# A nanobody on the surface of YaaA

The surface we are looking at belongs to YaaA, an S4 domain-containing protein from Bacillaceae. On one side, a helix displays methionine, valine and phenylalanine and ends in polar residues. Beside it lie strands and an acidic loop, and our nanobody covers both regions with its three binding loops, CDR1, CDR2 and CDR3.

Here is the target: MEEKIEISTDYIPLGQFLKLANILESGGMIKVFLQENGVYVNDELETRRGKKLYPGDTVYVEDVGTFVVTKSAE

And here is the starting nanobody: EVQLLESGGGLVQPGGSLRLSCAASGFKLSFYSMSWVRQAPGKGPEWVSGINPLRGNTYYADSVKGRFTISRDNSKNTLYLQMNSLRAEDTAVYYCARHLSSREINGGGYAYRGQGTLVTVSS

This is the structural model for those sequences.
Amino acid sequence: MEEKIEISTDYIPLGQFLKLANILESGGMIKVFLQENGVYVNDELETRRGKKLYPGDTVYVEDVGTFVVTKSAE
Amino acid sequence: EVQLLESGGGLVQPGGSLRLSCAASGFKLSFYSMSWVRQAPGKGPEWVSGINPLRGNTYYADSVKGRFTISRDNSKNTLYLQMNSLRAEDTAVYYCARHLSSREINGGGYAYRGQGTLVTVSS
């Protein structure tokens, strides 16, 4: 099941997204996790915590789940 | 260096309980899928239970559901298996195992496991 994560801005960096989605709590852990495991943004492996995510982008975290970036409904 | 050290096995009567521990070093345990696997004498390995990375959803083989509980303590970097209502057929060497991530599979790595801890369930 996909989990929708709402953002109020035009985009969100991947590291901030993982924090917003309650996947990881600290920037230090996010950096290490991405370097060791990575995540999949639109089905491509991504290790950069600064990767910009836009509404409609998907983030798959292996063995955790799939998350979809959505813009807050008006 | 990845190391896994199982402990807590022993001799117990049917209906009894044991808690197995697996001390992990060389990696952060919560970043990887972890499993308990057991091997009875003269048999092949049997997957028992697993826990997913990060949020830590748990899953169990049908043969142990309702009796066994996998858990972890991230502050101690230790995986646990609480075994209740033990039966003779639970007799085995129990191993904890770290699954490879897809990045490690692409790098040609193998799953890691410890030396195991023996559980004997006998009258």

Numbering is sequential along each chain and follows no antibody scheme. Every structure and binding outcome here is a computed prediction, with nothing measured at the bench.

At the start, the nanobody's Phe31 rests on the target's Met29, Val32 and Phe33. Its Ser33 and Asn52 hydrogen-bond to target Asp63, its Leu54 sits among hydrophobic side chains, and CDR3 reaches target Glu62. Each round makes substitutions in the best design so far, which we call the reference, and is compared with it.

## CDR2 and the acidic loop

We begin with the nanobody's proline 53 to serine, which is strongly disfavored by the calculation. Pro53 lies against target Asp63, whereas the serine variant cannot be placed reliably on the target. Proline restricts the backbone, so it may hold CDR2 in a shape that presents its neighbors to this surface. We keep the proline.

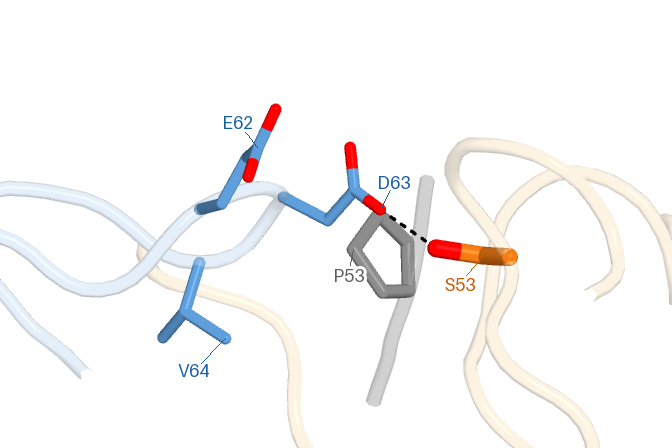
Proline 53 to serine beside target Glu62, Asp63 and Val64, with the old side chain gray, the new one orange and target residues blue. In every panel, a dashed line is a polar contact in that particular model; only those that persist from model to model count as bonds in the text.

Round two pairs proline 53 to aspartate with arginine 55 to lysine, and the calculation disfavors the pair heavily. In the reference, nanobody Arg55 forms a salt bridge with target Glu3, bonds to the backbone of Ala21 and lies against Val64 and Phe67. The variant has no dependable placement. An aspartate near target Asp63 could be repelled, but we cannot separate the two substitutions.

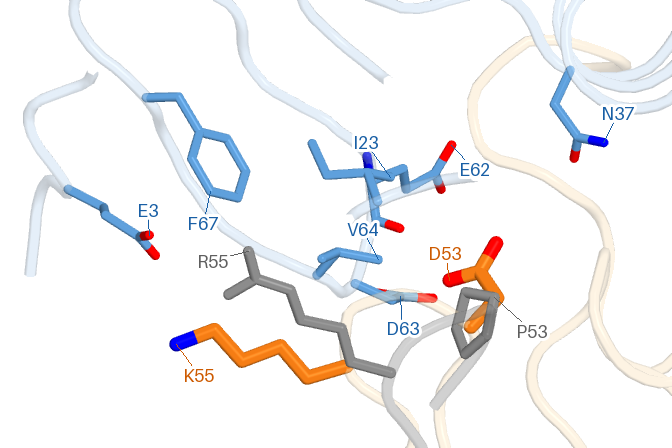
Proline 53 to aspartate and arginine 55 to lysine, laid onto the reference pose, with target residues including Glu3, Asp63 and Phe67.

## CDR3 and CDR1 around the helix

Next comes serine 101 to threonine, in CDR3, and this is favored by the calculation. Either side chain only grazes target Asn37 and Glu62. Elsewhere, the backbone of nanobody Phe31 gains a hydrogen bond to target Asn37, nanobody Pro53 meets target Val64, and nanobody Arg103 loses its packing against Asn37. Threonine's branched side chain may act indirectly, by adjusting how the loops sit. This variant becomes the reference.

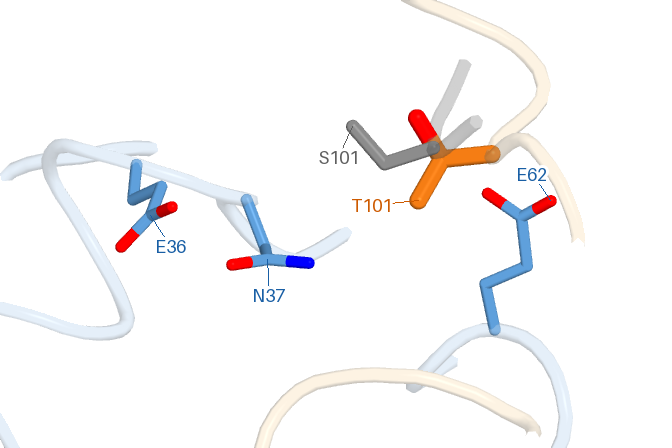
Serine 101 to threonine, with target Glu36, Asn37 and Glu62.

In round four, lysine 28 to isoleucine comes with serine 102 to arginine, and the calculation favors the combination. Nanobody Ile28 touches target Met29 as the lysine did, now with a wholly nonpolar side chain. Nanobody Arg102 keeps the backbone hydrogen bond to target Glu62, gives up serine's side-chain bond, and reaches target Tyr40 and Tyr60. Meanwhile, nanobody Arg103 gains a bond to the backbone of target Gln35, and nanobody Tyr32 loses its bond to target Glu36. Either substitution could account for the gain, and both are carried forward.

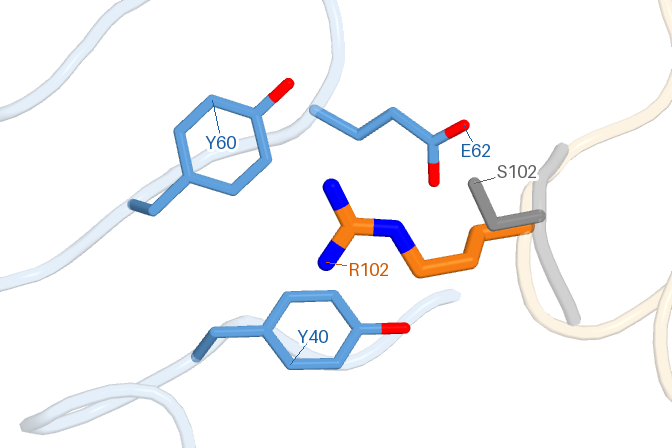
Serine 102 to arginine, with target Tyr40, Tyr60 and Glu62.

Now take phenylalanine 31 to tyrosine together with asparagine 52 to serine: the result is strongly disfavored. In the reference, Phe31 covers nonpolar side chains on the target helix, and Asn52 bonds to the backbone of target Asp63. A hydroxyl might be unwelcome at the first site, and serine might be too short at the second. With no trustworthy arrangement of the complex, both remain guesses.

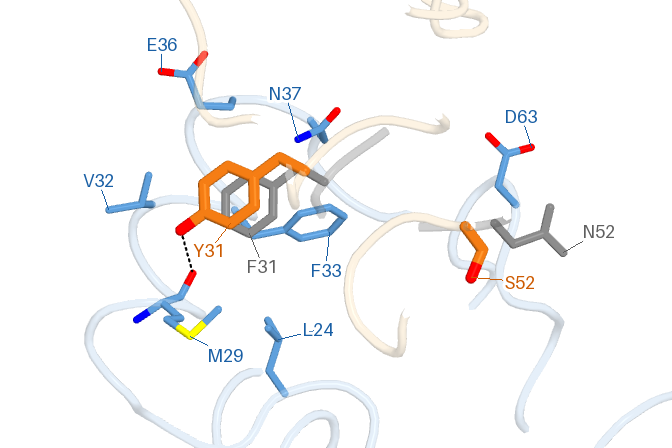
Phenylalanine 31 to tyrosine and asparagine 52 to serine, near target Met29, Val32, Phe33 and Asp63.

Round six combines isoleucine 28 to tryptophan with arginine 103 to threonine, and is disfavored by a wide margin. The reference has Ile28 on target Met29, while its Arg103 bonds to the backbone of target Gln35 and Glu36 and lies along Asn37 and Leu45. The variant finds no convincing seat. Added bulk in CDR1, lost reach in CDR3, or both could be responsible.

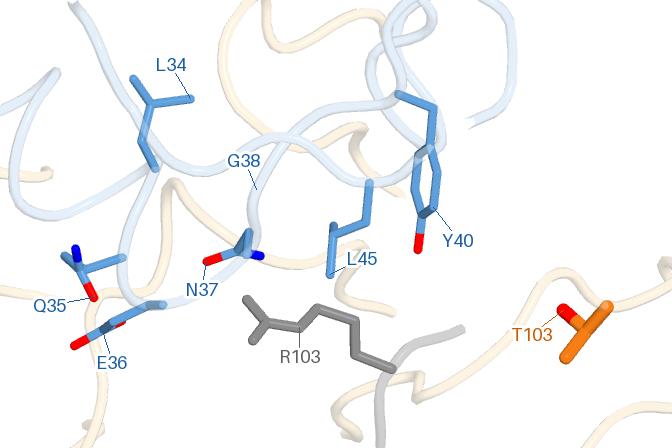
Arginine 103 to threonine, laid onto the reference pose, near target Gln35, Glu36, Asn37 and Leu45.

## CDR1 and the face of the helix

Phenylalanine 31 to valine, on its own, is sharply disfavored by the calculation. The nanobody's ring spans target Met29, Val32 and Phe33, and with valine the position of the nanobody becomes uncertain. Valine is also hydrophobic, so the likely shortfall is in size and shape.

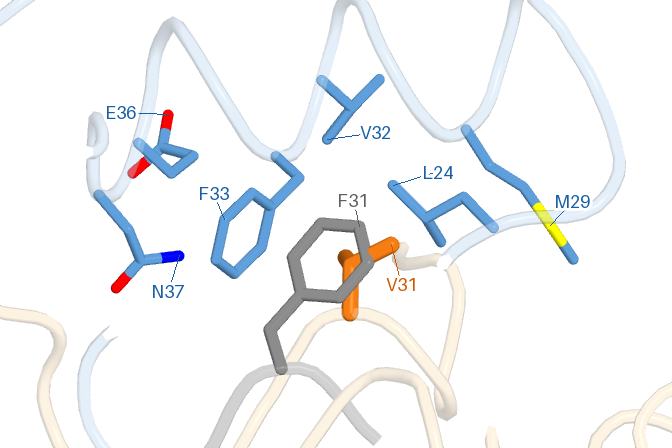
Phenylalanine 31 to valine, facing target Met29, Val32 and Phe33.

Round eight brings phenylalanine 31 to isoleucine and proline 53 to asparagine, which together are strongly disfavored. This removes both the ring on the target helix and the proline against target Asp63. No reliable complex emerges, so we have no new contacts to read and cannot divide the cost.

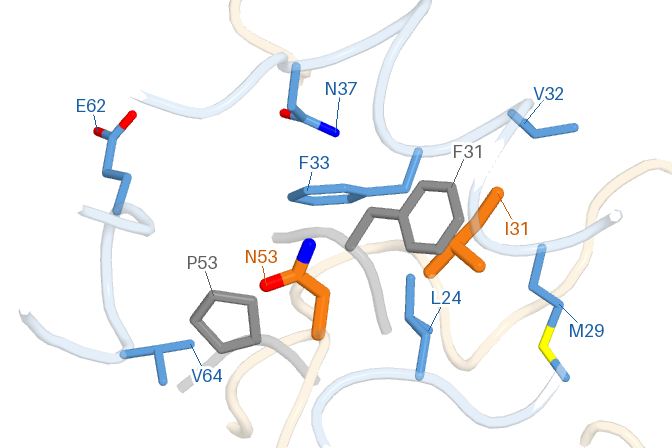
Phenylalanine 31 to isoleucine and proline 53 to asparagine, with target Met29, Phe33, Glu62 and Val64 among those drawn.

What about serine 30 to leucine? The calculation favors it. Nanobody Ser30 has no consistent contact with the target, and leucine just brushes target Leu24 and Met29. It may extend the nonpolar cover next to nanobody Phe31, although such light contact explains little. Leu30 joins the reference.

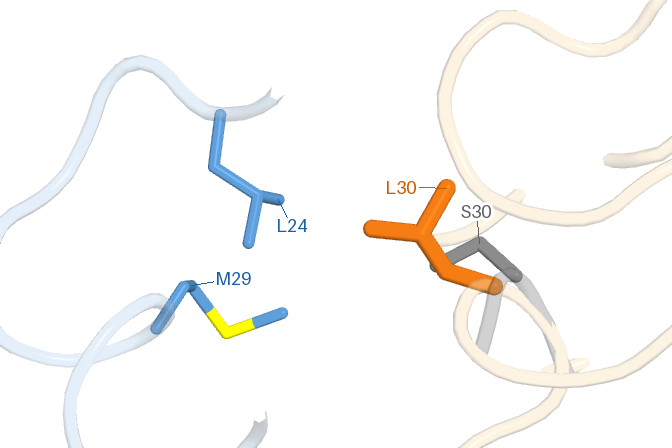
Serine 30 to leucine, beside target Leu24 and Met29.

## CDR2 and the strands

With arginine 55 to tryptophan, the calculation shows no real preference. The nanobody gives up its salt bridge to target Glu3 and its bond to the backbone of Ala21. Tryptophan bonds instead to the backbone of target Asn22, keeps contact with Phe67 and adds Ile23 and Val64, while nanobody Leu54 loses touch with target Ile23. It looks like an even trade of charge pairing for nonpolar contact, and the reference keeps arginine.

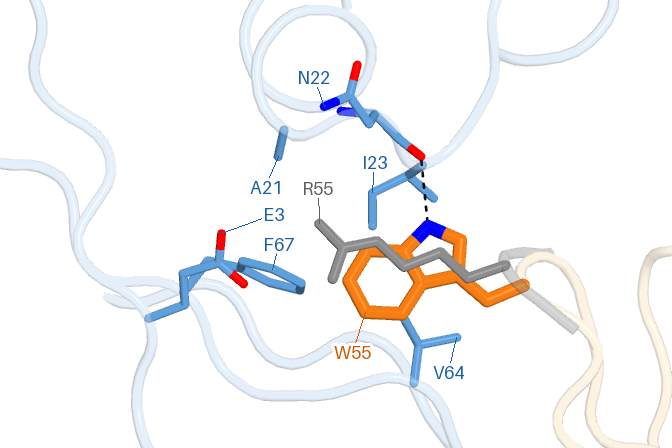
Arginine 55 to tryptophan, among target Glu3, Ala21, Asn22, Ile23, Val64 and Phe67.

## CDR3 at the end of the helix

Round eleven changes arginine 103 to phenylalanine and is heavily disfavored. In the current reference, Arg103 bonds to the backbone of target Glu36 and Asn37 and leans on Leu45. Phenylalanine makes no lasting contact, and the bond from nanobody Phe31 to target Asn37 also disappears. The end of a helix often leaves backbone carbonyls exposed, so the trouble may be that a phenyl ring has no hydrogen bond to donate.

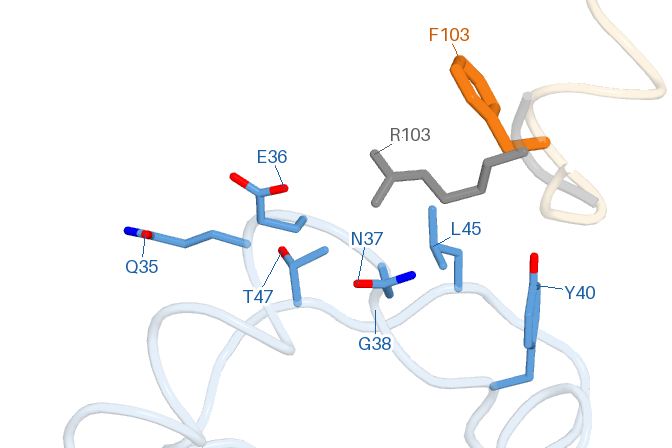
Arginine 103 to phenylalanine, near target Glu36, Asn37 and Leu45.

At the same position, arginine 103 to glutamine is neither favored nor disfavored. Glutamine retains the bond to the backbone of target Asn37 and the contact with Leu45. The bond to target Glu36 goes, as does the packing of nanobody Asn52 against target Asp63. We can infer that a flexible hydrogen-bond donor suffices here, even without a charge. Arg103 stays in the reference.

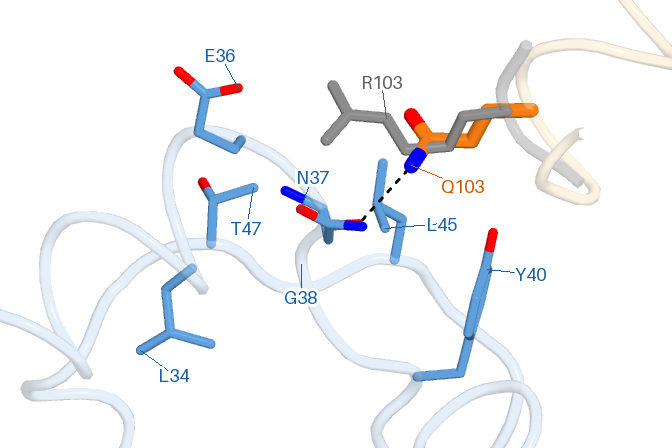
Arginine 103 to glutamine, near target Glu36, Asn37, Gly38 and Leu45.

## Across the helix and neighboring loops

Round thirteen makes the single substitution phenylalanine 31 to isoleucine, and the calculation strongly disfavors it. Isoleucine keeps the backbone bond to target Asn37 and touches Phe33 and Glu36, but no longer reaches Met29 or Val32. New contacts from nanobody Ile28 to target Val32, and from nanobody Arg103 to target Asn37, do not make up the difference. A branched side chain seems unable to cover the helix as the flat ring does.

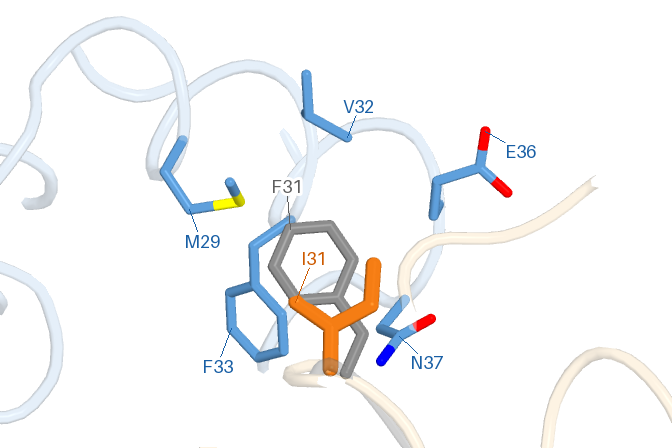
Phenylalanine 31 to isoleucine, with target Met29, Val32, Phe33, Glu36 and Asn37.

Leucine 30 to tyrosine, paired with proline 53 to asparagine, is disfavored. Nanobody Tyr30 lies more fully on target Leu24 and Met29, and nanobody Asn53 replaces proline's contact with target Asp63 by a bond to the backbone of Glu62. Nanobody Tyr32 also meets target Asn37, while nanobody Leu54 loses target Ile23. These contacts do not readily explain the decline. Losing proline's rigidity would fit the earlier rounds, but this pair does not isolate it.

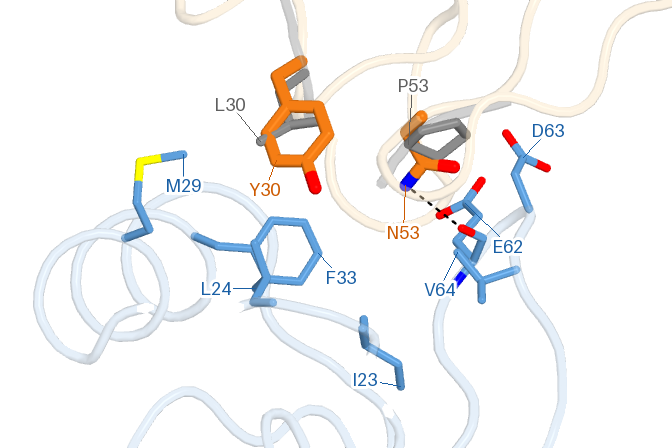
Leucine 30 to tyrosine and proline 53 to asparagine, near target Leu24, Met29, Glu62 and Asp63.

Round fifteen applies phenylalanine 31 to valine to a reference that now carries Leu30, and it is disfavored by a large margin. Without the ring across target Met29, Val32 and Phe33, the nanobody again has no settled placement. The neighboring leucine apparently cannot compensate.

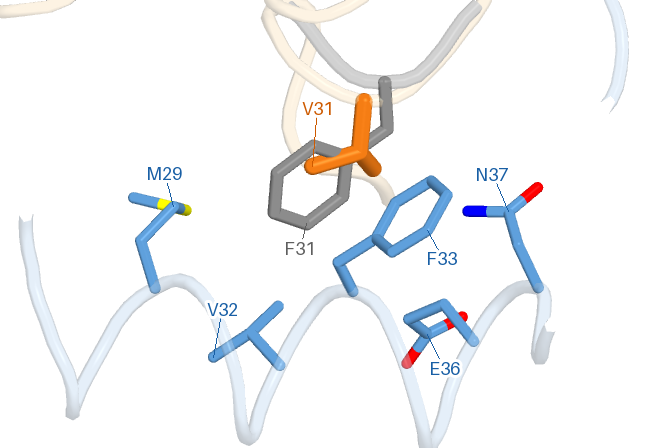
Phenylalanine 31 to valine, with target Met29, Val32, Phe33, Glu36 and Asn37.

Then we have leucine 54 to tryptophan with arginine 103 to tryptophan, a combination the calculation strongly disfavors. Nanobody Leu54 fits among target Ile23, Leu24, Phe33 and Val64, where tryptophan may be too large. At nanobody position 103, a rigid ring may not reach the target backbone as arginine does. The modelled complex is too uncertain to test either idea.

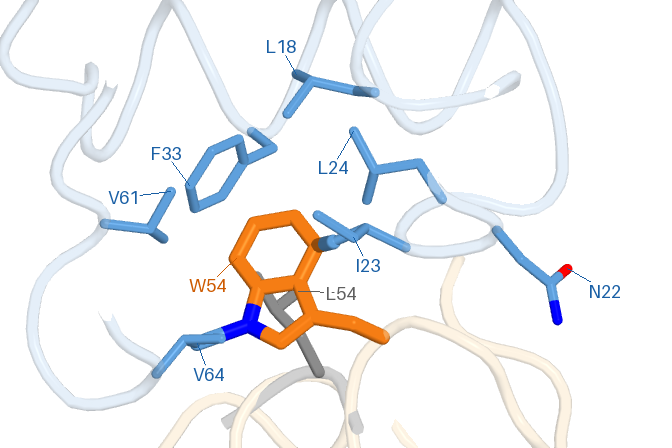
Leucine 54 to tryptophan, among target Ile23, Leu24, Phe33 and Val64.

Tyrosine 32 to phenylalanine with arginine 55 to tryptophan comes out about level with the reference. Nanobody Tyr32 only skims target Glu36 and Asn37, and phenylalanine still skims Asn37, so the hydroxyl seems to add little. Nanobody Trp55 again exchanges the salt bridge for a bond to the backbone of target Asn22, lying against that residue, Ile23, Val64 and Phe67. The nanobody's Asn52 and Leu54 lose their packing against target Asp63 and Ile23, respectively. Neither substitution is kept.

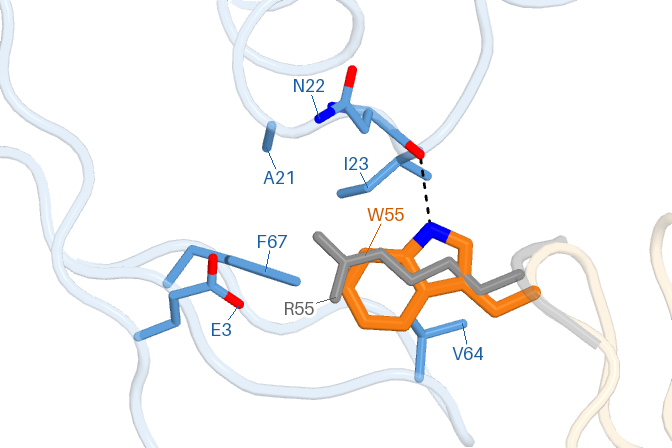
Arginine 55 to tryptophan, with target Glu3, Asn22, Ile23, Val64 and Phe67 among those drawn.

## The whole interface

The highest-ranked design in this series is the one from round nine. It carries lysine 28 to isoleucine, serine 30 to leucine, serine 101 to threonine and serine 102 to arginine. The calculation strongly favors it over the start, although confidence in its predicted interface is moderate.

Its sequence is: EVQLLESGGGLVQPGGSLRLSCAASGFILLFYSMSWVRQAPGKGPEWVSGINPLRGNTYYADSVKGRFTISRDNSKNTLYLQMNSLRAEDTAVYYCARHLTRREINGGGYAYRGQGTLVTVSS

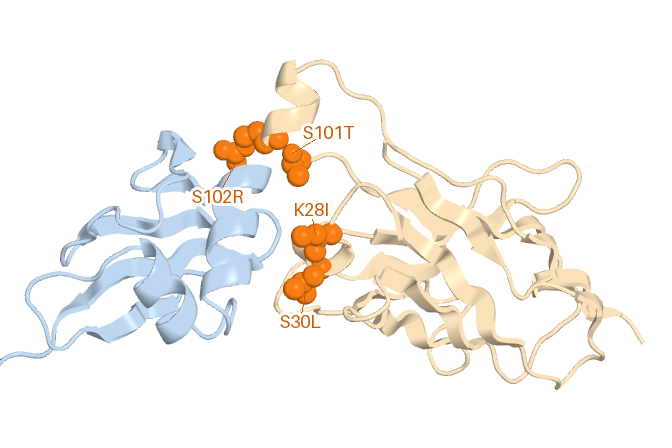
The final complex, with the target pale blue, the nanobody pale orange and the side chains that differ from the start as orange spheres.

So what does this target want from a binder? The predictions favor phenylalanine at nanobody position 31, spread across target Met29, Val32 and Phe33, and proline at position 53, against target Asp63. At nanobody position 103 they favor a flexible donor, arginine or glutamine, that reaches the target backbone at the end of the helix. The best design also keeps Leu54 in its hydrophobic niche and Ser33 and Asn52 bonded to target Asp63, though none is tested alone.

Around that core, the predictions favor the nanobody's Leu30 and Thr101, and Ile28 and Arg102 as a pair. Position 55 accepts arginine or tryptophan about equally.

The substitutions they tell us to avoid are valine or isoleucine at position 31, serine at 53 and phenylalanine at 103. Other polar replacements for Pro53, tyrosine at 31 and tryptophan at 54 deserve caution, though they are disfavored only alongside a second substitution. Overall, predicted binding is best with broad nonpolar cover on the face of the helix and hydrogen-bond partners at its end and along the acidic loop.